# Mutating a minibinder against Gar1

The target is the H/ACA RNA-protein complex protein Gar1 from Nitrososphaerota.

Target sequence: MEEVGTVLRRARSGMVIVKLKREPKEGQVLCDSKGRPVGKVVEVFGPVRSPYASLMPKTDRVEGLLGEKVFTRD

Starting minibinder: SARREFREAIEGLSPDKLRELMRAVRDFLAGRISEDEFERVYNSVMSSLWPPPSRAAGFSEALRRDREEVEREEFQRFIRLARAVLQ

This is the structural model for those sequences.
Amino acid sequence: MEEVGTVLRRARSGMVIVKLKREPKEGQVLCDSKGRPVGKVVEVFGPVRSPYASLMPKTDRVEGLLGEKVFTRD
Amino acid sequence: SARREFREAIEGLSPDKLRELMRAVRDFLAGRISEDEFERVYNSVMSSLWPPPSRAAGFSEALRRDREEVEREEFQRFIRLARAVLQ
């Protein structure tokens, strides 16, 4: 698994906002450190050097993931 | 450090954009312009560093609001950095 970023917060829309250190592909599923799905990337936005991703959540436990790292499988 | 974070926040701006931003920063810190006026300049300048987002059909309005919320938080962080570095 490759580290992509850190869960920043849940937006009012219900999307999970991640501050990225590495840009994922649109539609990619990101996981927690144990490989459990966190969410699917629906867009990347923000500064070119430190972008954000909006994730459609795949877990009900987002609040427990705030500040936690997210990963891709590979 | 606040100096490093401030430098990182403005990195990549053209010289003209940087001059425009720094004038607005100084005007805001001196009380010559309001926070709303400063935010408008900040957003205009920073748009060169924030490319249009990828397409997100079906969630466009909600995602736009999310992006605006993040952008406002980044502006507030920039104010804190500017105060720490320039005052």

All structures and mutational effects described here come from computation, not from experiment.

## F59Y

Adding a hydroxyl to F59, in a binder loop, leaves predicted affinity about the same. Neither this mutant nor the starting design can be placed reliably on Gar1, so there are no contacts to compare. The starting design remains the parent, the sequence on which the next mutation is made.

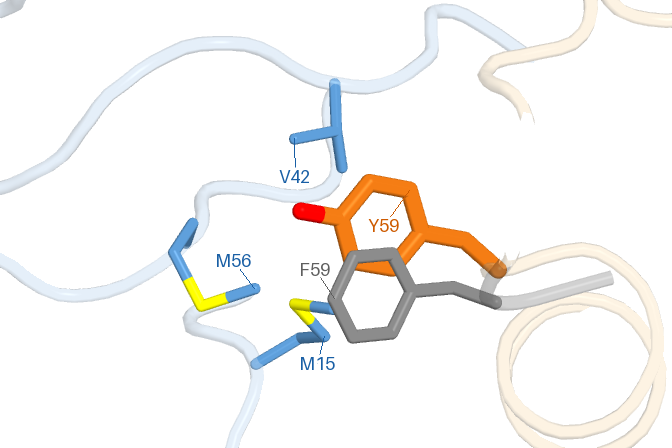
F59Y near target M15, V42 and M56, with the old side chain in gray, the new one in orange and target residues in blue. Here and below, any dashes link polar atoms that lie close in one sampled model; some don't hold up in repeat predictions, and the text doesn't count them.

## A56W/E69Y

With aromatic side chains at loop position 56 and at position 69 in helix 4, the binder ranks lower. Its placement is as uncertain as the parent's, so contacts cannot explain the drop, and neither mutation can be singled out. Both are discarded.

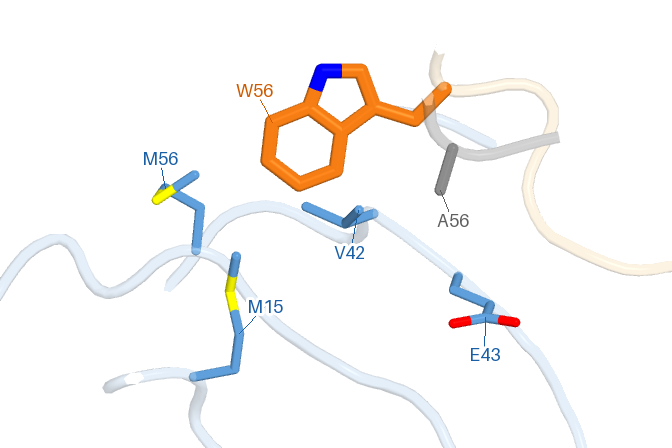
A56W with target M15, V42, E43 and M56.

## D66N/V70F

This pair in helix 4 removes a negative charge and enlarges a hydrophobic side chain, and computed binding goes down. Again the model finds no dependable binding mode that would reveal why. The parent is unchanged.

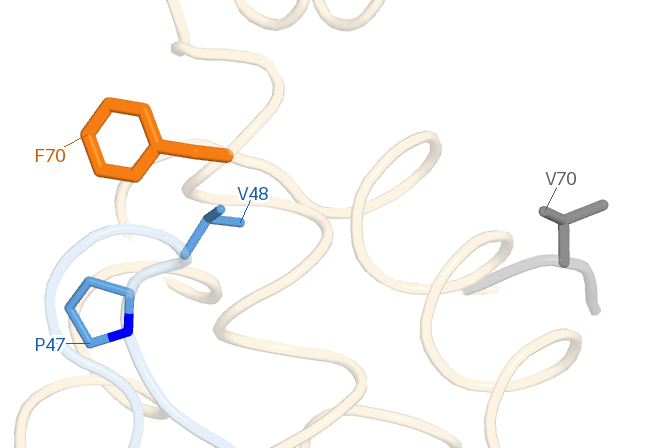
V70F near target P47 and V48, with the old binder laid onto the new pose.

## P51K

Replacing the binder's loop proline with lysine makes the modelled interaction stronger. Where the parent had no well-defined placement, the mutant settles onto Gar1. K51 forms a salt bridge with target E23, lies against target V44 and V48, and makes a main-chain hydrogen bond with target G46.

Lysine offers a positive tip, a hydrocarbon stem and a backbone NH that proline lacks, and any of these may help anchor the loop. This mutant becomes the parent.

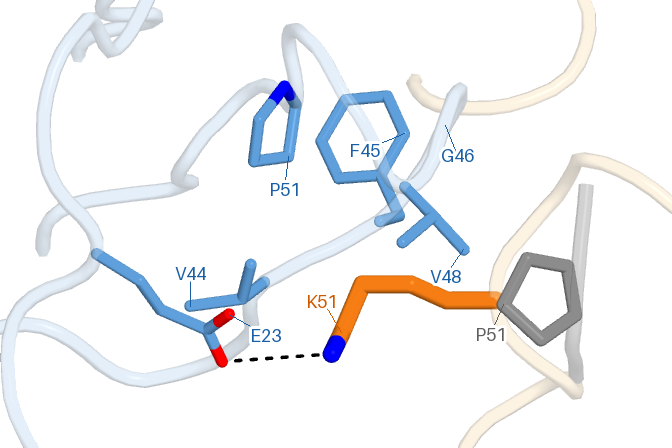
P51K with target E23, V44, F45, G46, V48 and P51.

## D66E

Predicted affinity is lower when this helix 4 acid grows by one methylene. In the parent, D66 rests against target A11 and hydrogen bonds to target S13, whereas the mutant can no longer be positioned with confidence. Since the charge is the same, the site probably depends on aspartate's short reach. D66 stays.

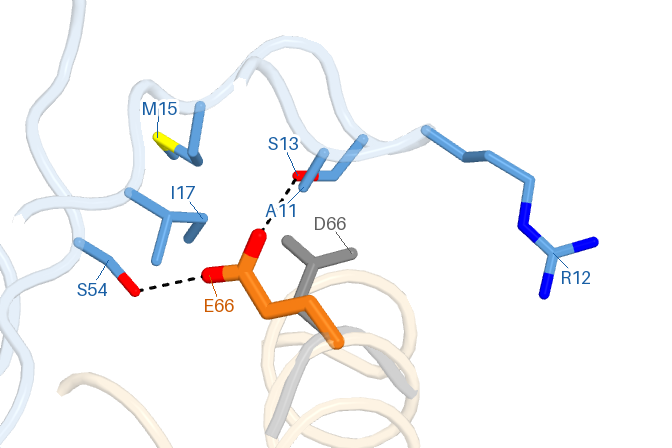
D66E with target A11, R12, S13, M15, I17 and S54.

## R77D

Reversing the charge at position 77 in helix 4 has no appreciable effect on computed binding. Neither arginine nor aspartate makes a lasting contact with Gar1, which likely explains the indifference. The mutation is not kept.

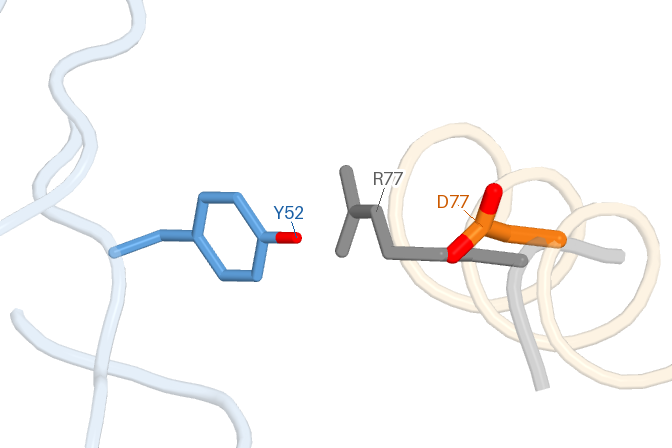
R77D near target Y52.

## E69A

The mutant with alanine at position 69 ranks level with the parent. Binder E69 only grazes target R9 and R12, and A69 only grazes R9. An acid near arginines can look important, but this one seems too loosely engaged to be missed. The parent is retained.

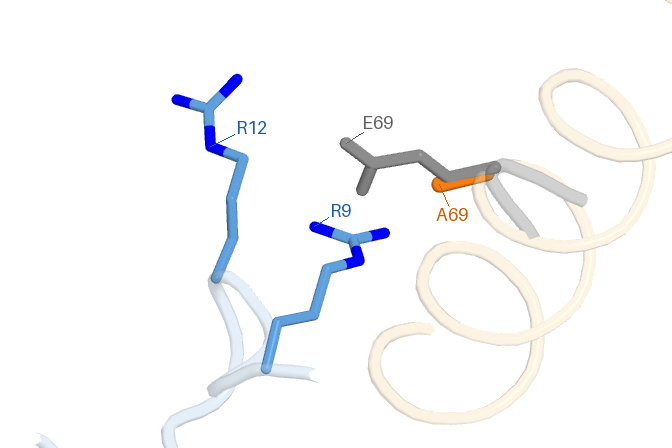
E69A with target R9 and R12.

## L49P

A proline at position 49, in helix 3, makes the modelled interaction weaker. Binder L49 has a main-chain hydrogen bond with target V48, while P49 merely brushes that residue. Binder W50 also loses its packing against target G46 and P47, and binder E11 loses its salt bridge to target R49.

New contacts from binder L63 to target E43 and from binder V70 to target I17 do not compensate. Proline's rigid ring and missing NH plausibly disturb the way the two backbones meet. L49 is kept.

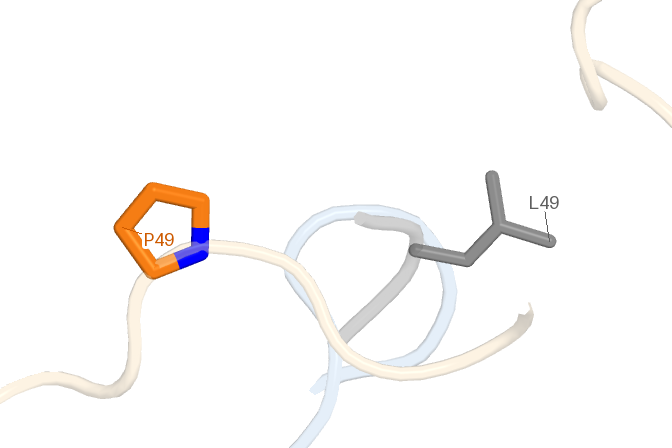
L49P, with the old binder laid onto the new pose.

## E8R

Predicted affinity hardly moves with this charge reversal in helix 1. Binder E8 has only a glancing contact with target R49, and R8 has no consistent partner. The position appears peripheral, and the parent stays as it is.

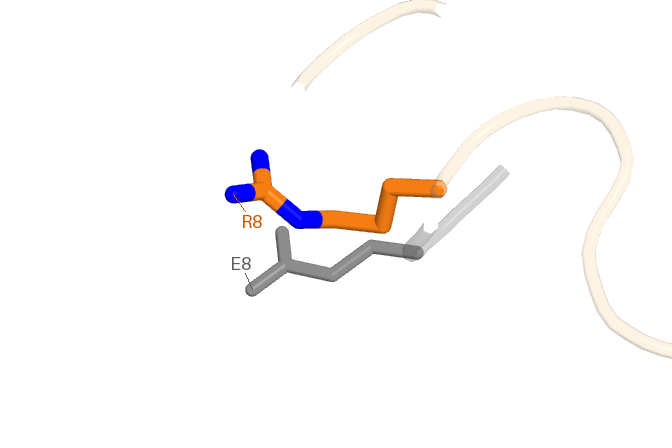
Close-up of the binder's E8R mutation.

## L63F

Computed binding goes down with phenylalanine at position 63 of helix 4. Both leucine and phenylalanine sit against M15 on a target strand, so the contacts do not account for the loss. Extra hydrophobic bulk alone brings no benefit here, and the mutation is dropped.

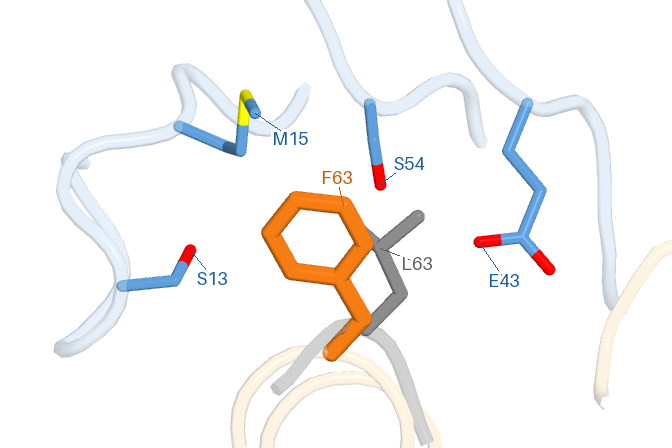
L63F with target S13, M15, E43 and S54.

## L63G/E73D

Trimming these two helix 4 residues gives a mutant that ranks lower. G63 gives up leucine's packing on target M15 and only skims target E43, while D73 preserves the salt bridge that E73 makes with target R9. Binder E69 gains packing and a hydrogen bond at target R12, and binder V70 reaches target I17.

The lost M15 contact and glycine's poor helix propensity are plausible causes, though the two mutations are not tested separately. Neither is kept.

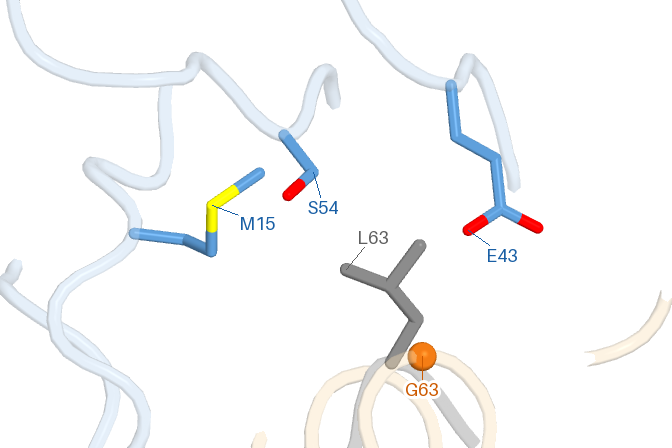
L63G with target M15, E43 and S54.

## E69D

Shortening the acid at position 69 makes predicted affinity higher. E69 is only marginally in contact with target R9 and R12, but D69 forms a salt bridge with R12. Binder D66 also gains a hydrogen bond to the backbone of target S13. In this parent, the shorter side chain may let helix 4 sit more closely against the target's R12–S13 loop. E69D is carried forward.

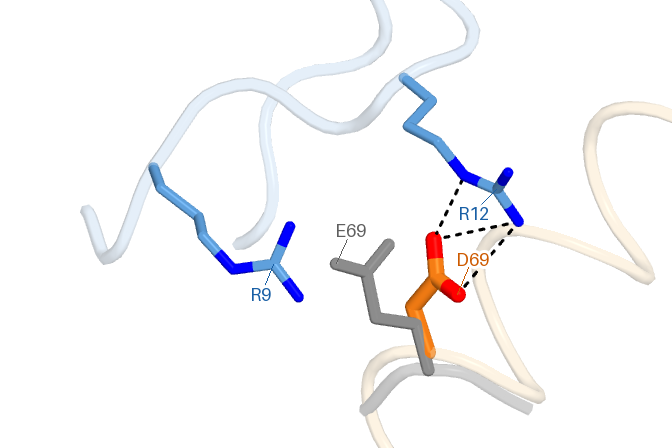
E69D with target R9 and R12.

## W50F/E71L

Together, these mutations in the loop and helix 4 make computed binding go up. F50 covers target G46 and P47 just as tryptophan did. L71 now leans on target F45, where E71 had no stable contact. Binder V70 gains target I17, while binder E74 loses its salt bridge to target K19.

Leucine against an exposed aromatic ring is an appealing explanation, but the gain can be assigned only to the pair. The double mutant is the new parent.

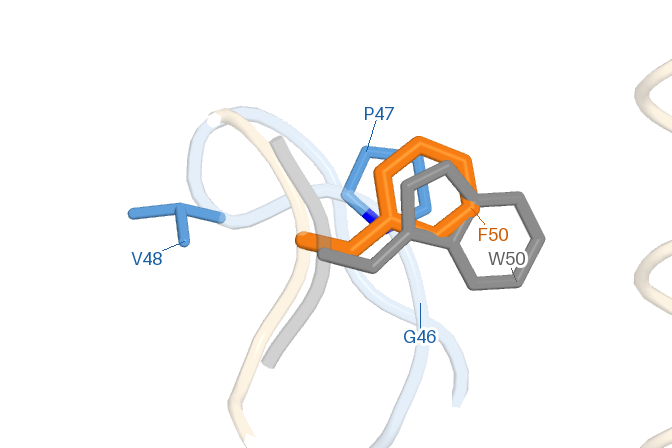
W50F with target G46, P47 and V48.

## R67A

The modelled interaction gets weaker when R67 in helix 4 is cut back to alanine. The arginine lies across target E43 and F45 and forms a salt bridge with E43, whereas alanine retains only the F45 contact. The loop also shifts: binder P53 meets target F45, the backbone of binder S54 hydrogen bonds to target E43, and binder K51 leaves target V48.

Arginine probably suits this spot because it serves both an acid and the ring nearby. R67 remains.

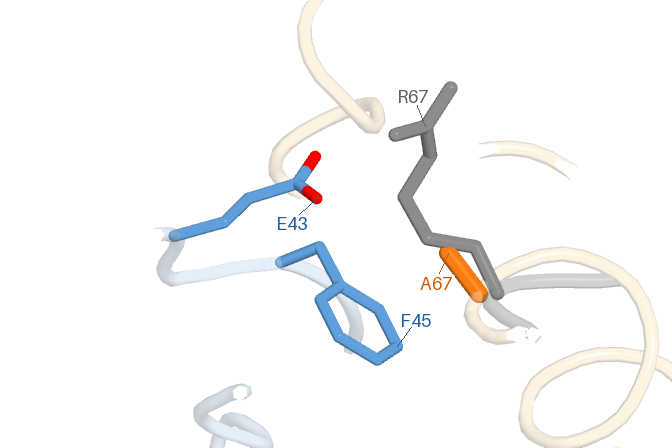
R67A with target E43 and F45.

## F59N/D69W

This double mutant ranks about the same as the parent. In the binder loop, N59 loses the faint contact F59 has with target V42. W69 trades the salt bridge with target R12 for packing on target R9 and A11. Binder R65 moves off target R12, losing packing but also a close approach of like charges, and binder E11 stops packing against target R49.

Gains and losses may cancel, which suggests that the salt bridge at position 69 is replaceable. The pair is not adopted.

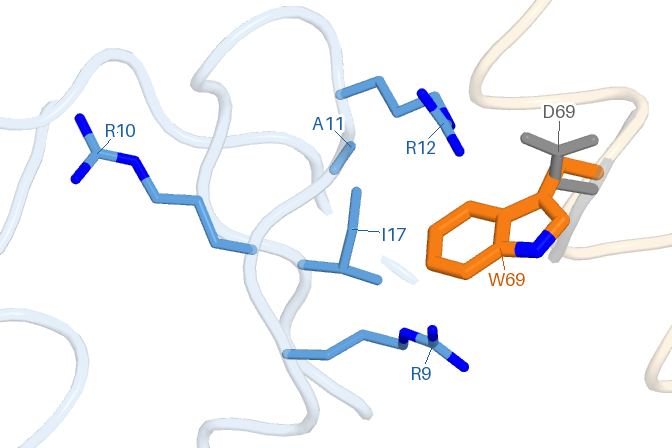
D69W with target R9, R10, A11, R12 and I17.

## D69E

Restoring glutamate at position 69 leaves computed binding essentially unchanged. The salt bridge switches from target R12 to target R9. Binder R65 again loses both its packing and its like-charge proximity to R12, and binder D66 loses its hydrogen bond to the backbone of target S13.

Aspartate's earlier advantage therefore does not recur in the W50F/E71L background, perhaps because glutamate now finds an arginine partner of its own. The parent keeps D69.

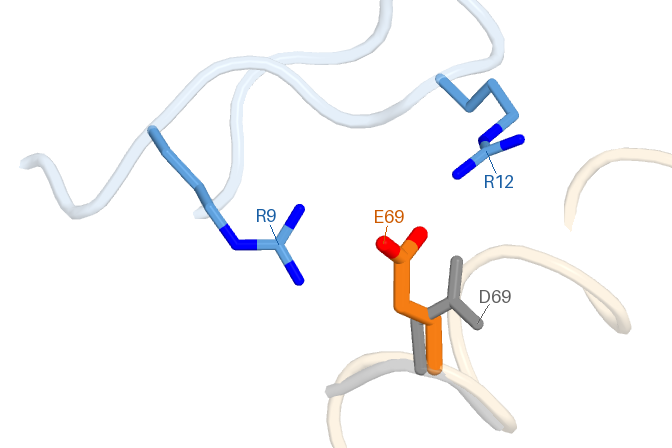
D69E with target R9 and R12.

## L63Y

With tyrosine at position 63, predicted affinity is higher. Y63 keeps leucine's contact with target M15, adds packing against target S54, and hydrogen bonds to target E43 and S54. Elsewhere, binder A62 meets target S13, binder E74 meets target P47, and binder D66 packs against target R12 as binder R65 ceases to.

Phenylalanine ranked lower at this position, albeit in an earlier parent, so the hydroxyl is the likely difference. It can engage the polar residues bordering M15, which a bare ring cannot do in the same way. L63Y joins the parent.

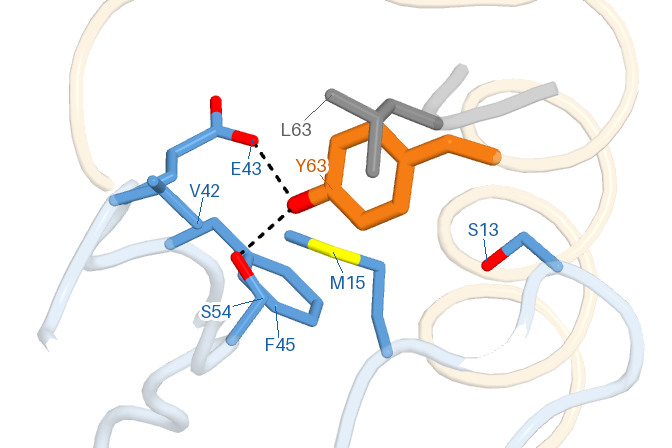
L63Y with target S13, M15, V42, E43, F45 and S54.

## E11S/F59R

These two loop mutations make the modelled interaction weaker. Binder S11 makes a hydrogen bond to target R49 in place of E11's salt bridge. F59 rests on target E43 in this parent, but R59 finds no steady partner despite its complementary charge. Binder Y63 gains a contact with target V42 yet loses its hydrogen bonds to target E43 and S54, and binder A62 leaves target S13.

The disruption around Y63 may matter as much as the direct losses, and either mutation could be responsible. Both are discarded.

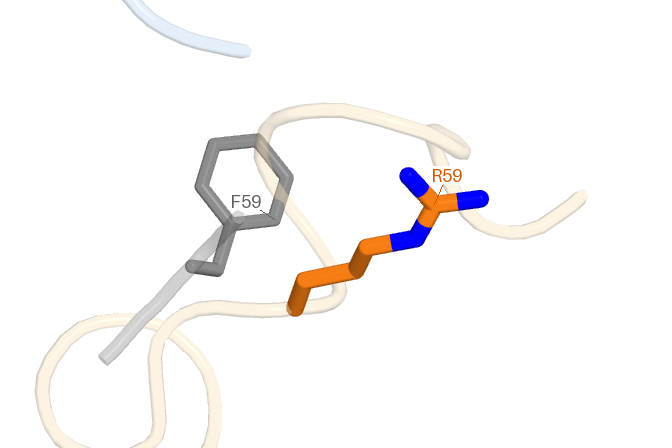
F59R, with the old binder laid onto the new pose.

## The resulting design and what Gar1 favors

The best design carries W50F/P51K/L63Y/E69D/E71L. It ranks far higher than the starting design and has a confidently predicted interface.

Final sequence: SARREFREAIEGLSPDKLRELMRAVRDFLAGRISEDEFERVYNSVMSSLFKPPSRAAGFSEAYRRDREDVLREEFQRFIRLARAVLQ

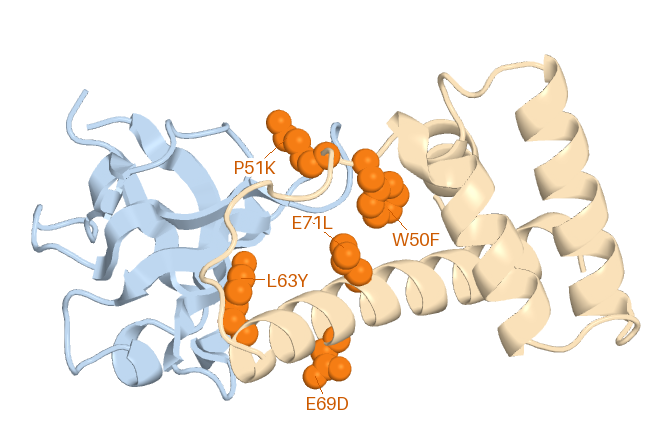
The whole final complex, with the target in pale blue, the binder in pale orange and the side chains that differ from the start as orange spheres.

The predictions favor a binder that holds Gar1 with two elements. The first is the segment from 49 to 51, whose backbone hydrogen bonds to target V48 and G46. It works with an aromatic residue at 50 over target G46 and P47, and a lysine at 51 that reaches target E23 while lying on V44 and F45. Binder E11 adds a salt bridge to target R49.

The second is helix 4. Here the models favor tyrosine at 63 for target M15, E43 and S54, a short acid at 66 for target A11, R12 and S13, and arginine at 67 for target E43 and F45. Hydrophobic V70 and L71 cover target F45, with V70 also touching target Y52. The binder's E73 and E74 pair with target R9 and K19, and E74 also hydrogen bonds to target Y52.

Binder positions 8 and 77 tolerate charge reversal. Position 69 also appears permissive, and D69 is not among the final design's main contacts. The predictions argue against proline at 49 or 51, phenylalanine at 63, a longer acid at 66 and truncation of R67.